Designing a nanobody against a RelE/ParE family toxin

The target is a type II toxin-antitoxin system RelE/ParE family toxin from Gammaproteobacteria.

Target sequence: MRIYKSKWFTKWAEKEGLTDDALKAAVDEMEKGLIDADLGGHVYKKRAPIEGQGKSSGLRTILAFKVGNKAFFMYGFPKNARDNIDSKELKALKLMAKELLGYSNAQLKNALQSGSMVEVK

Starting nanobody, numbered sequentially along the chain: QLQLVESGGGLVQAGGSMRLSCAASGTIDNQWMGWHRQAPGKQRELVARISPIVTDYDDSVKGRFTISRDNTKNTVYLQMNSLKVEDTAVYYCAAPSPRYYSASSGKYAYWGQGTQVTVSS

Every structure and change in binding described here is a prediction, not a measurement.

1. Problem: Val54, in the binder's CDR2 loop, rests against target Glu89. Determine whether predicted binding rises after Val54Trp. Solution: No, it falls, and the starting design remains the parent. The mutant cannot be placed reliably on the target, perhaps because the indole ring is too bulky here.

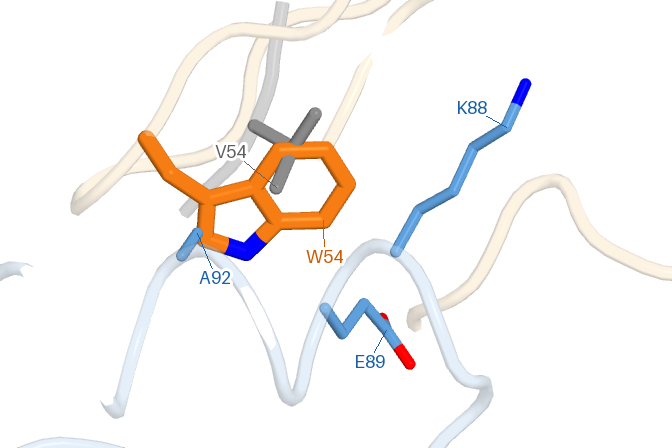
Val54Trp, with the old side chain gray, the new one orange, and target Lys88, Glu89 and Ala92 blue. Only one of the repeated predictions is pictured each time, with dashes for its possible hydrogen bonds; the discussion ignores those that don't recur across predictions.

2. Problem: Tyr101 in CDR3 lies against target Arg82 and Asp86. Any predicted binding penalty from Tyr101Arg? Solution: None to speak of, and no bonus either, so the parent stays. Arginine only grazes target Arg82 and Asp83, and binder Arg49 stops packing against target Lys88. The tyrosine's contacts seem to contribute little.

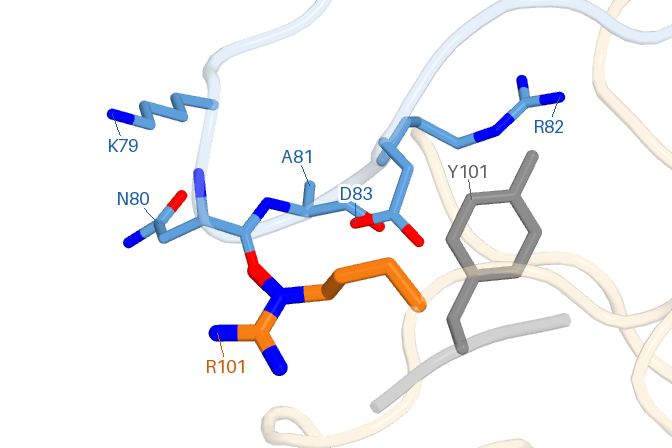
Tyr101Arg near target Arg82 and Asp83, with the parent overlaid on the new pose.

3. Problem: Arg49 in CDR2 presses against target Lys88, another positive residue. Will Arg49Tyr let the binder engage the target more strongly? Solution: Yes, far more strongly in the prediction, and this mutant becomes the parent. Tyr49 hydrogen-bonds to target Asp86 and packs against it and Lys88. The pose shifts: binder Gln31 gains a hydrogen bond to the target backbone at Ala81, while binder Asn30 loses one at target Gly76. Exchanging charge repulsion for a hydrogen bond probably drives the gain.

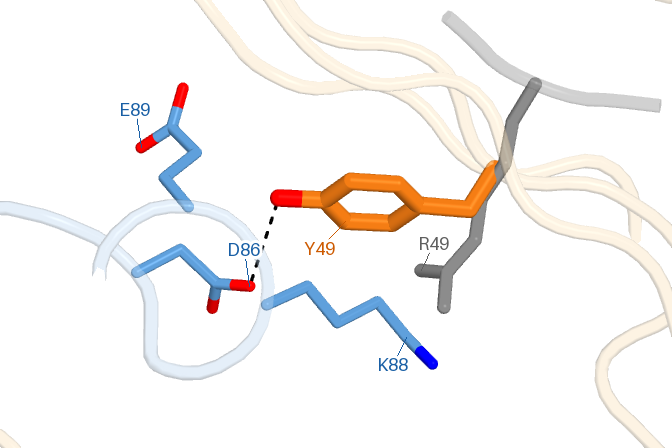
Arg49Tyr beside target Asp86, Lys88 and Glu89.

4. Problem: Binder Val54 now touches target Lys88 and Glu89. Is predicted binding enhanced by Val54Ile? Solution: No, it is essentially unaltered, and valine stays. Isoleucine also reaches target Ala92, and the backbone of binder Pro52 gains a hydrogen bond to target Trp8. The site apparently accepts a little extra bulk without rewarding it.

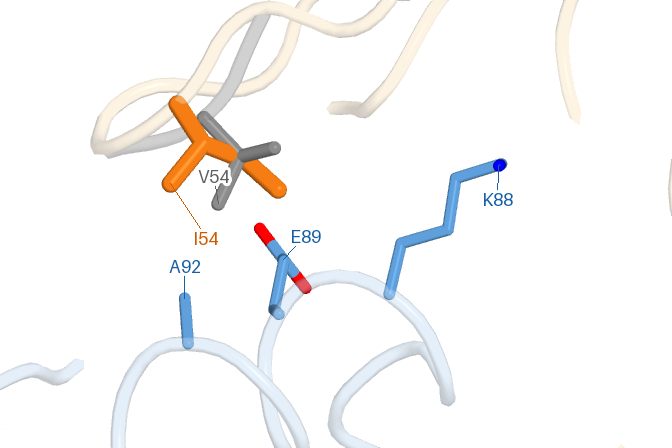
Val54Ile beside target Lys88, Glu89 and Ala92.

5. Problem: Asn30 in CDR1 touches target Pro78, and its backbone hydrogen-bonds to target Arg82. Determine whether predicted binding rises after Asn30Thr. Solution: No, it falls steeply. Threonine lies against target Trp8 and Trp12 instead, and binder Ile53 loses touch with that Trp8. Branching close to the backbone may disturb the loop's placement.

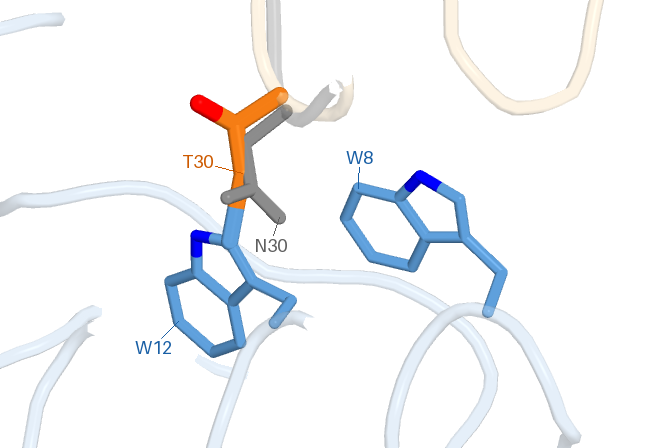
Asn30Thr near target Trp8 and Trp12, with the parent overlaid on the new pose.

6. Problem: Ile53 in CDR2 nestles among target Trp8, Tyr75, Glu89 and Leu93. Any binding penalty from Ile53Trp? Solution: Yes, a large predicted penalty. The binder adopts a different pose, with tryptophan against target Met74, Met96, Leu100 and Met117. The original, largely hydrophobic site probably cannot hold so big a ring.

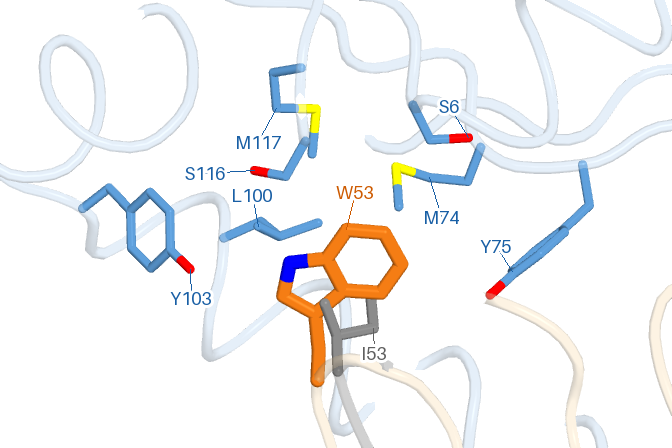
Ile53Trp near target Met74, Leu100 and Met117, with the parent overlaid on the new pose.

7. Problem: Binder Asn30 contacts target Pro78 and Arg82. Will Asn30Ile let the binder engage the target more strongly? Solution: No, it is predicted to engage far less strongly. No dependable pose emerges. Isoleucine, like threonine, branches at the beta carbon and lacks the amide, and either feature could upset this loop.

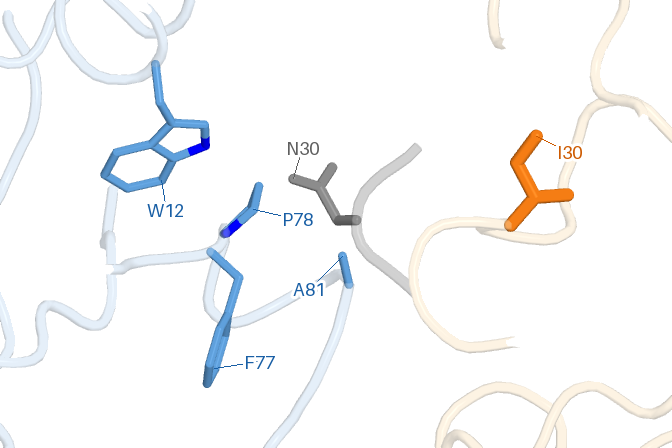
Asn30Ile overlaid on the parent's pose, near target Trp12, Phe77, Pro78 and Ala81.

8. Problem: Pro52 in CDR2 sits against the rings of target Trp8 and Tyr75. Is predicted binding enhanced by Pro52Val? Solution: No, it is greatly diminished. The mutant's placement is uncertain. Valine is similar in size and also nonpolar, which suggests that proline's ring shape or backbone restraint matters.

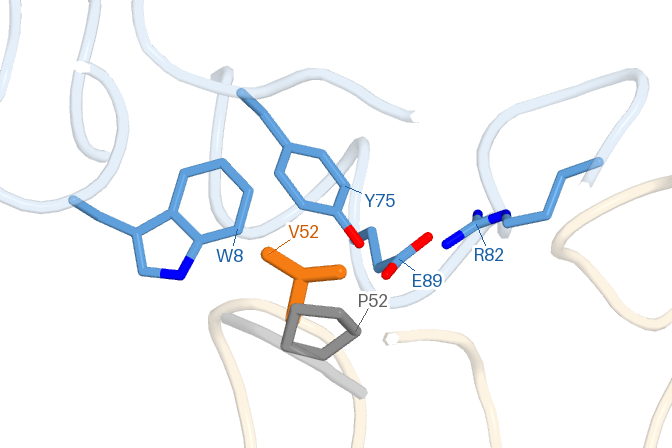
Pro52Val overlaid on the parent's pose, near target Trp8 and Tyr75.

9. Problem: Ser51 in CDR2 touches target Glu89 and hydrogen-bonds to it. Determine whether predicted binding rises after Ser51Arg. Solution: No, it falls sharply. No trustworthy pose is found. Although its charge complements glutamate, arginine is probably too long for the space serine occupies.

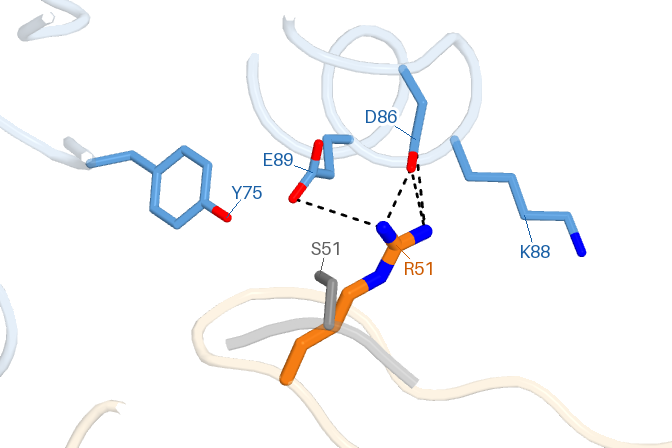
Ser51Arg beside target Tyr75, Asp86, Lys88 and Glu89.

10. Problem: In the current parent, binder Tyr101 only brushes target Asp83. Any binding penalty from Tyr101Lys? Solution: None; it is a predicted bonus, and this mutant becomes the parent. Lys101 forms a salt bridge with target Asp83, and binder Arg99 gains one too, so charge pairing is the likely benefit. Arginine at 101 brings no such gain in mutant 2, which could reflect either its different shape or that parent's different pose.

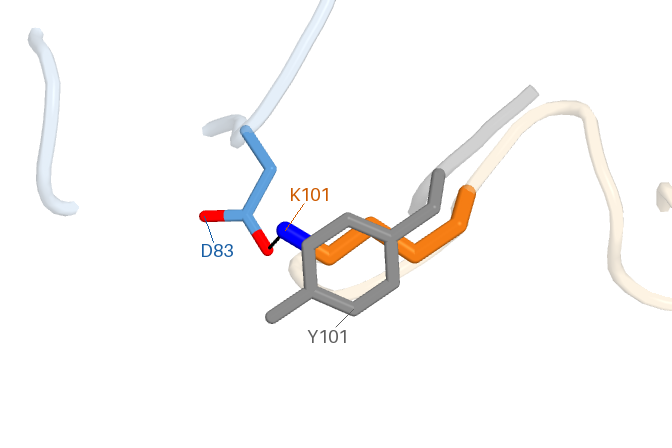
Tyr101Lys beside target Asp83.

11. Problem: Arg99 in CDR3 lies against target Asp83 and forms a salt bridge with it. Will Arg99Trp let the binder engage the target more strongly? Solution: No, less strongly in the prediction, so arginine stays. Tryptophan scarcely reaches the aspartate, and the missing charge pair probably accounts for the loss.

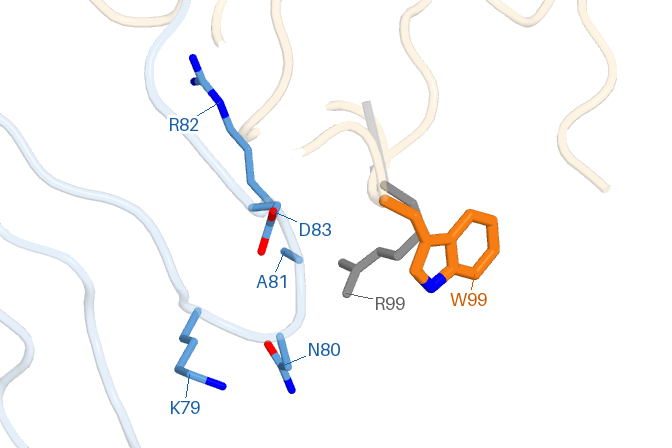
Arg99Trp beside the target stretch from Lys79 to Asp83.

12. Problem: Binder Ser51 still hydrogen-bonds to target Glu89. Is predicted binding enhanced by Ser51Phe? Solution: No, it is much diminished. The mutant has no reliable placement. Phenylalanine cannot replace the hydrogen bond and, like arginine, probably crowds the site.

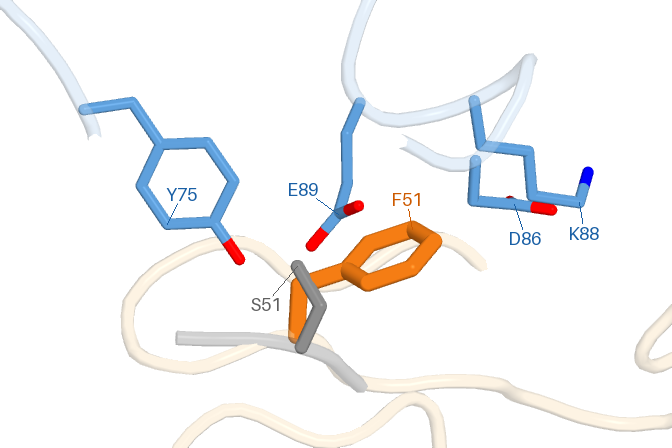
Ser51Phe overlaid on the parent's pose, near target Tyr75 and Glu89.

13. Problem: Binder Tyr49 hydrogen-bonds to target Asp86 and rests against it and Lys88. Determine whether predicted binding rises after the reversion Tyr49Arg, now that the binder carries Lys101. Solution: No, it falls a long way. Arginine again sits near target Lys88, the bond to Asp86 disappears, and the pose shifts, restoring several starting contacts. Lys101 apparently cannot make up for the lost bond and renewed repulsion.

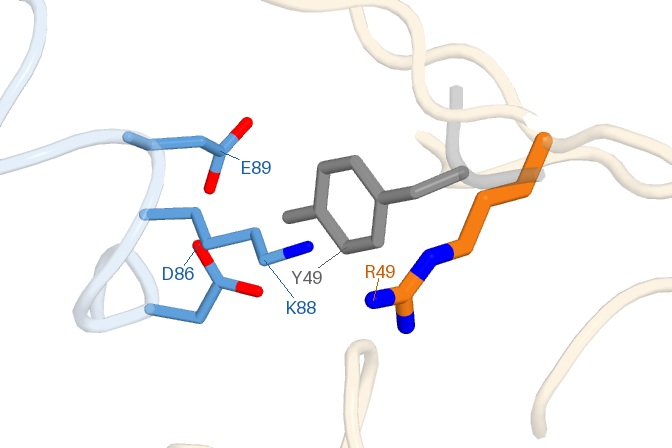
Tyr49Arg beside target Asp86, Lys88 and Glu89.

14. Problem: Binder Ser51 offers a small hydroxyl group to target Glu89. Any binding penalty from Ser51Asn? Solution: Yes, a heavy predicted penalty. Asparagine hydrogen-bonds to both target Tyr75 and Glu89, but the pose shifts, and binder Asn30 and Gln31 lose their bonds to target Arg82 and Ala81. Even modest growth here seems to cost more elsewhere than it earns locally.

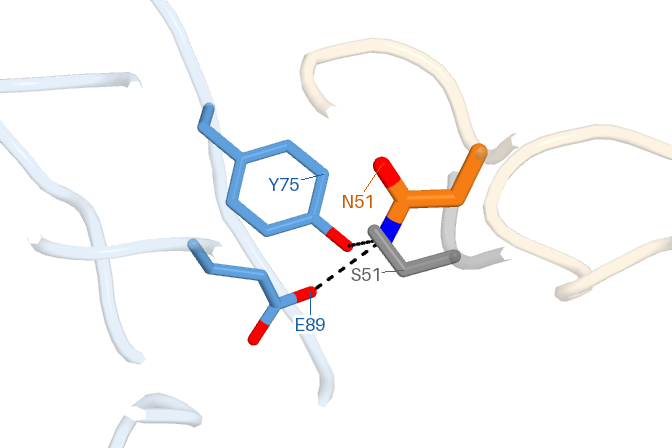
Ser51Asn beside target Tyr75 and Glu89.

15. Problem: The side chain of binder Tyr49 spans target Asp86 and Lys88. Will Tyr49Gly let the binder engage the target more strongly? Solution: No, far less strongly, as modelled. No clear pose results. Glycine carries no repelling charge, so tyrosine probably contributes more than mere neutrality, though added flexibility may also hurt.

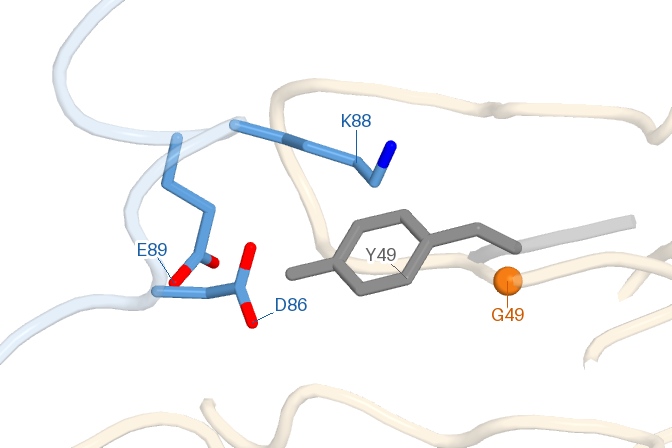
Tyr49Gly beside target Asp86, Lys88 and Glu89.

16. Problem: Binder Tyr49 donates a hydrogen bond to target Asp86 while touching Lys88. Is predicted binding enhanced by Tyr49Gln? Solution: No, it is severely diminished. Glutamine only skims target Lys88, the pose shifts, and binder Gln31 loses its contacts with target Ala81 and Arg82. A flexible amide apparently lacks the reach and packing surface of tyrosine.

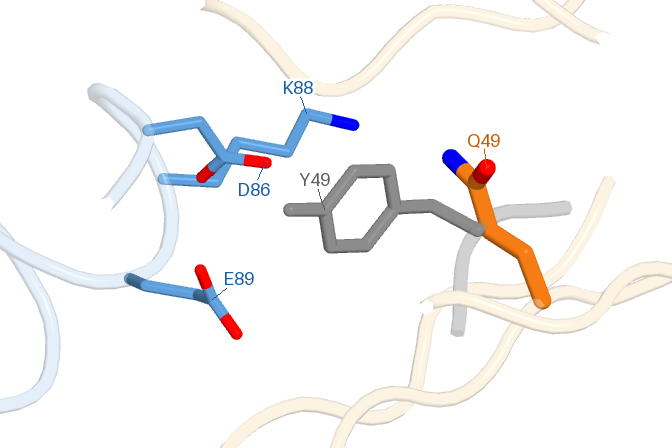
Tyr49Gln beside target Asp86, Lys88 and Glu89.

17. Problem: Binder Pro52 leans on target Trp8 and Tyr75. Determine whether predicted binding rises after Pro52Leu. Solution: No, it falls steeply. Leucine touches the same two residues, while binder Ile53 loses target Trp8. The contacts alone hardly explain so large a drop; as with valine, the loop may need proline's rigidity.

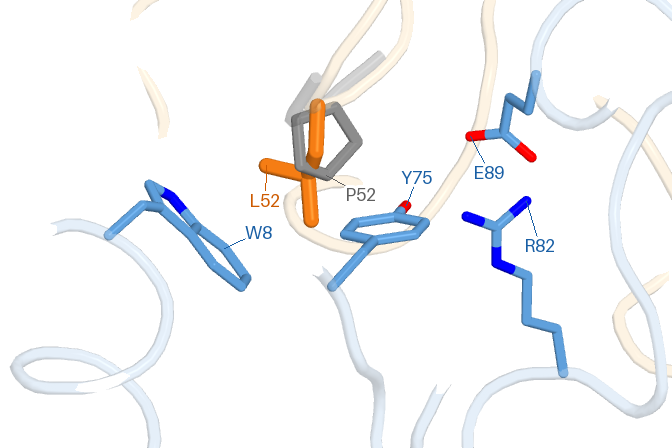
Pro52Leu beside target Trp8 and Tyr75.

18. Problem: Binder Tyr49 packs against target Asp86 and Lys88, with its hydroxyl bonded to the aspartate. Any binding penalty from Tyr49Phe? Solution: Yes, a large predicted penalty. Phenylalanine keeps the packing but not the hydrogen bond. Binder Ser105 gains a hydrogen bond to target Ser87, but binder Asp56, Arg99 and Lys107 lose their salt bridges to target Lys88, Asp83 and Asp86, respectively. Since the mutation removes only the hydroxyl, that group probably helps align the wider interface.

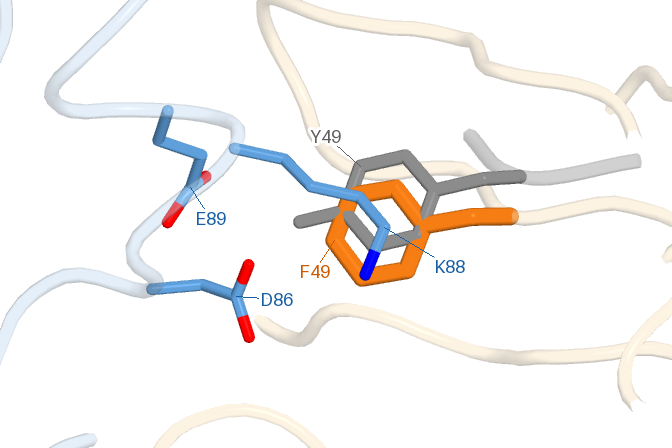
Tyr49Phe beside target Asp86, Lys88 and Glu89.

The best design is mutant 10, which carries only Arg49Tyr and Tyr101Lys and is predicted to bind far better than the starting nanobody.

Final sequence: QLQLVESGGGLVQAGGSMRLSCAASGTIDNQWMGWHRQAPGKQRELVAYISPIVTDYDDSVKGRFTISRDNTKNTVYLQMNSLKVEDTAVYYCAAPSPRYKSASSGKYAYWGQGTQVTVSS

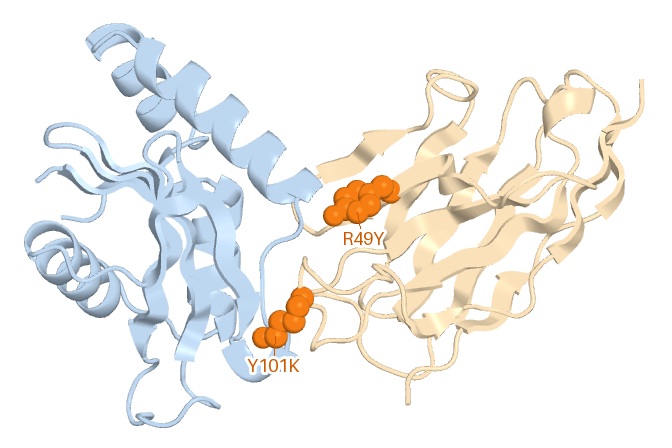
The final complex, with the target pale blue, the binder pale orange, and the side chains from Arg49Tyr and Tyr101Lys as orange spheres.

What, then, does this target want from a binder? In CDR2, the predictions favor tyrosine at 49, with both ring and hydroxyl presented to target Asp86 and Lys88. They favor a small serine at 51 for target Glu89, proline at 52 against target Trp8 and Tyr75, and isoleucine at 53 against those rings and Leu93. Valine or isoleucine serves at 54. In CDR1, they favor keeping Asn30 beside target Pro78 and Arg82, and in CDR3, the positive Arg99 and Lys101 facing target Asp83.

The predictions disfavor positive charge at binder position 49 next to target Lys88, larger side chains at 51, valine or leucine at 52, beta-branched residues at 30, and tryptophan at 53, 54 or 99. They also caution against accepting a new local contact at the expense of the surrounding hydrogen bonds and salt bridges.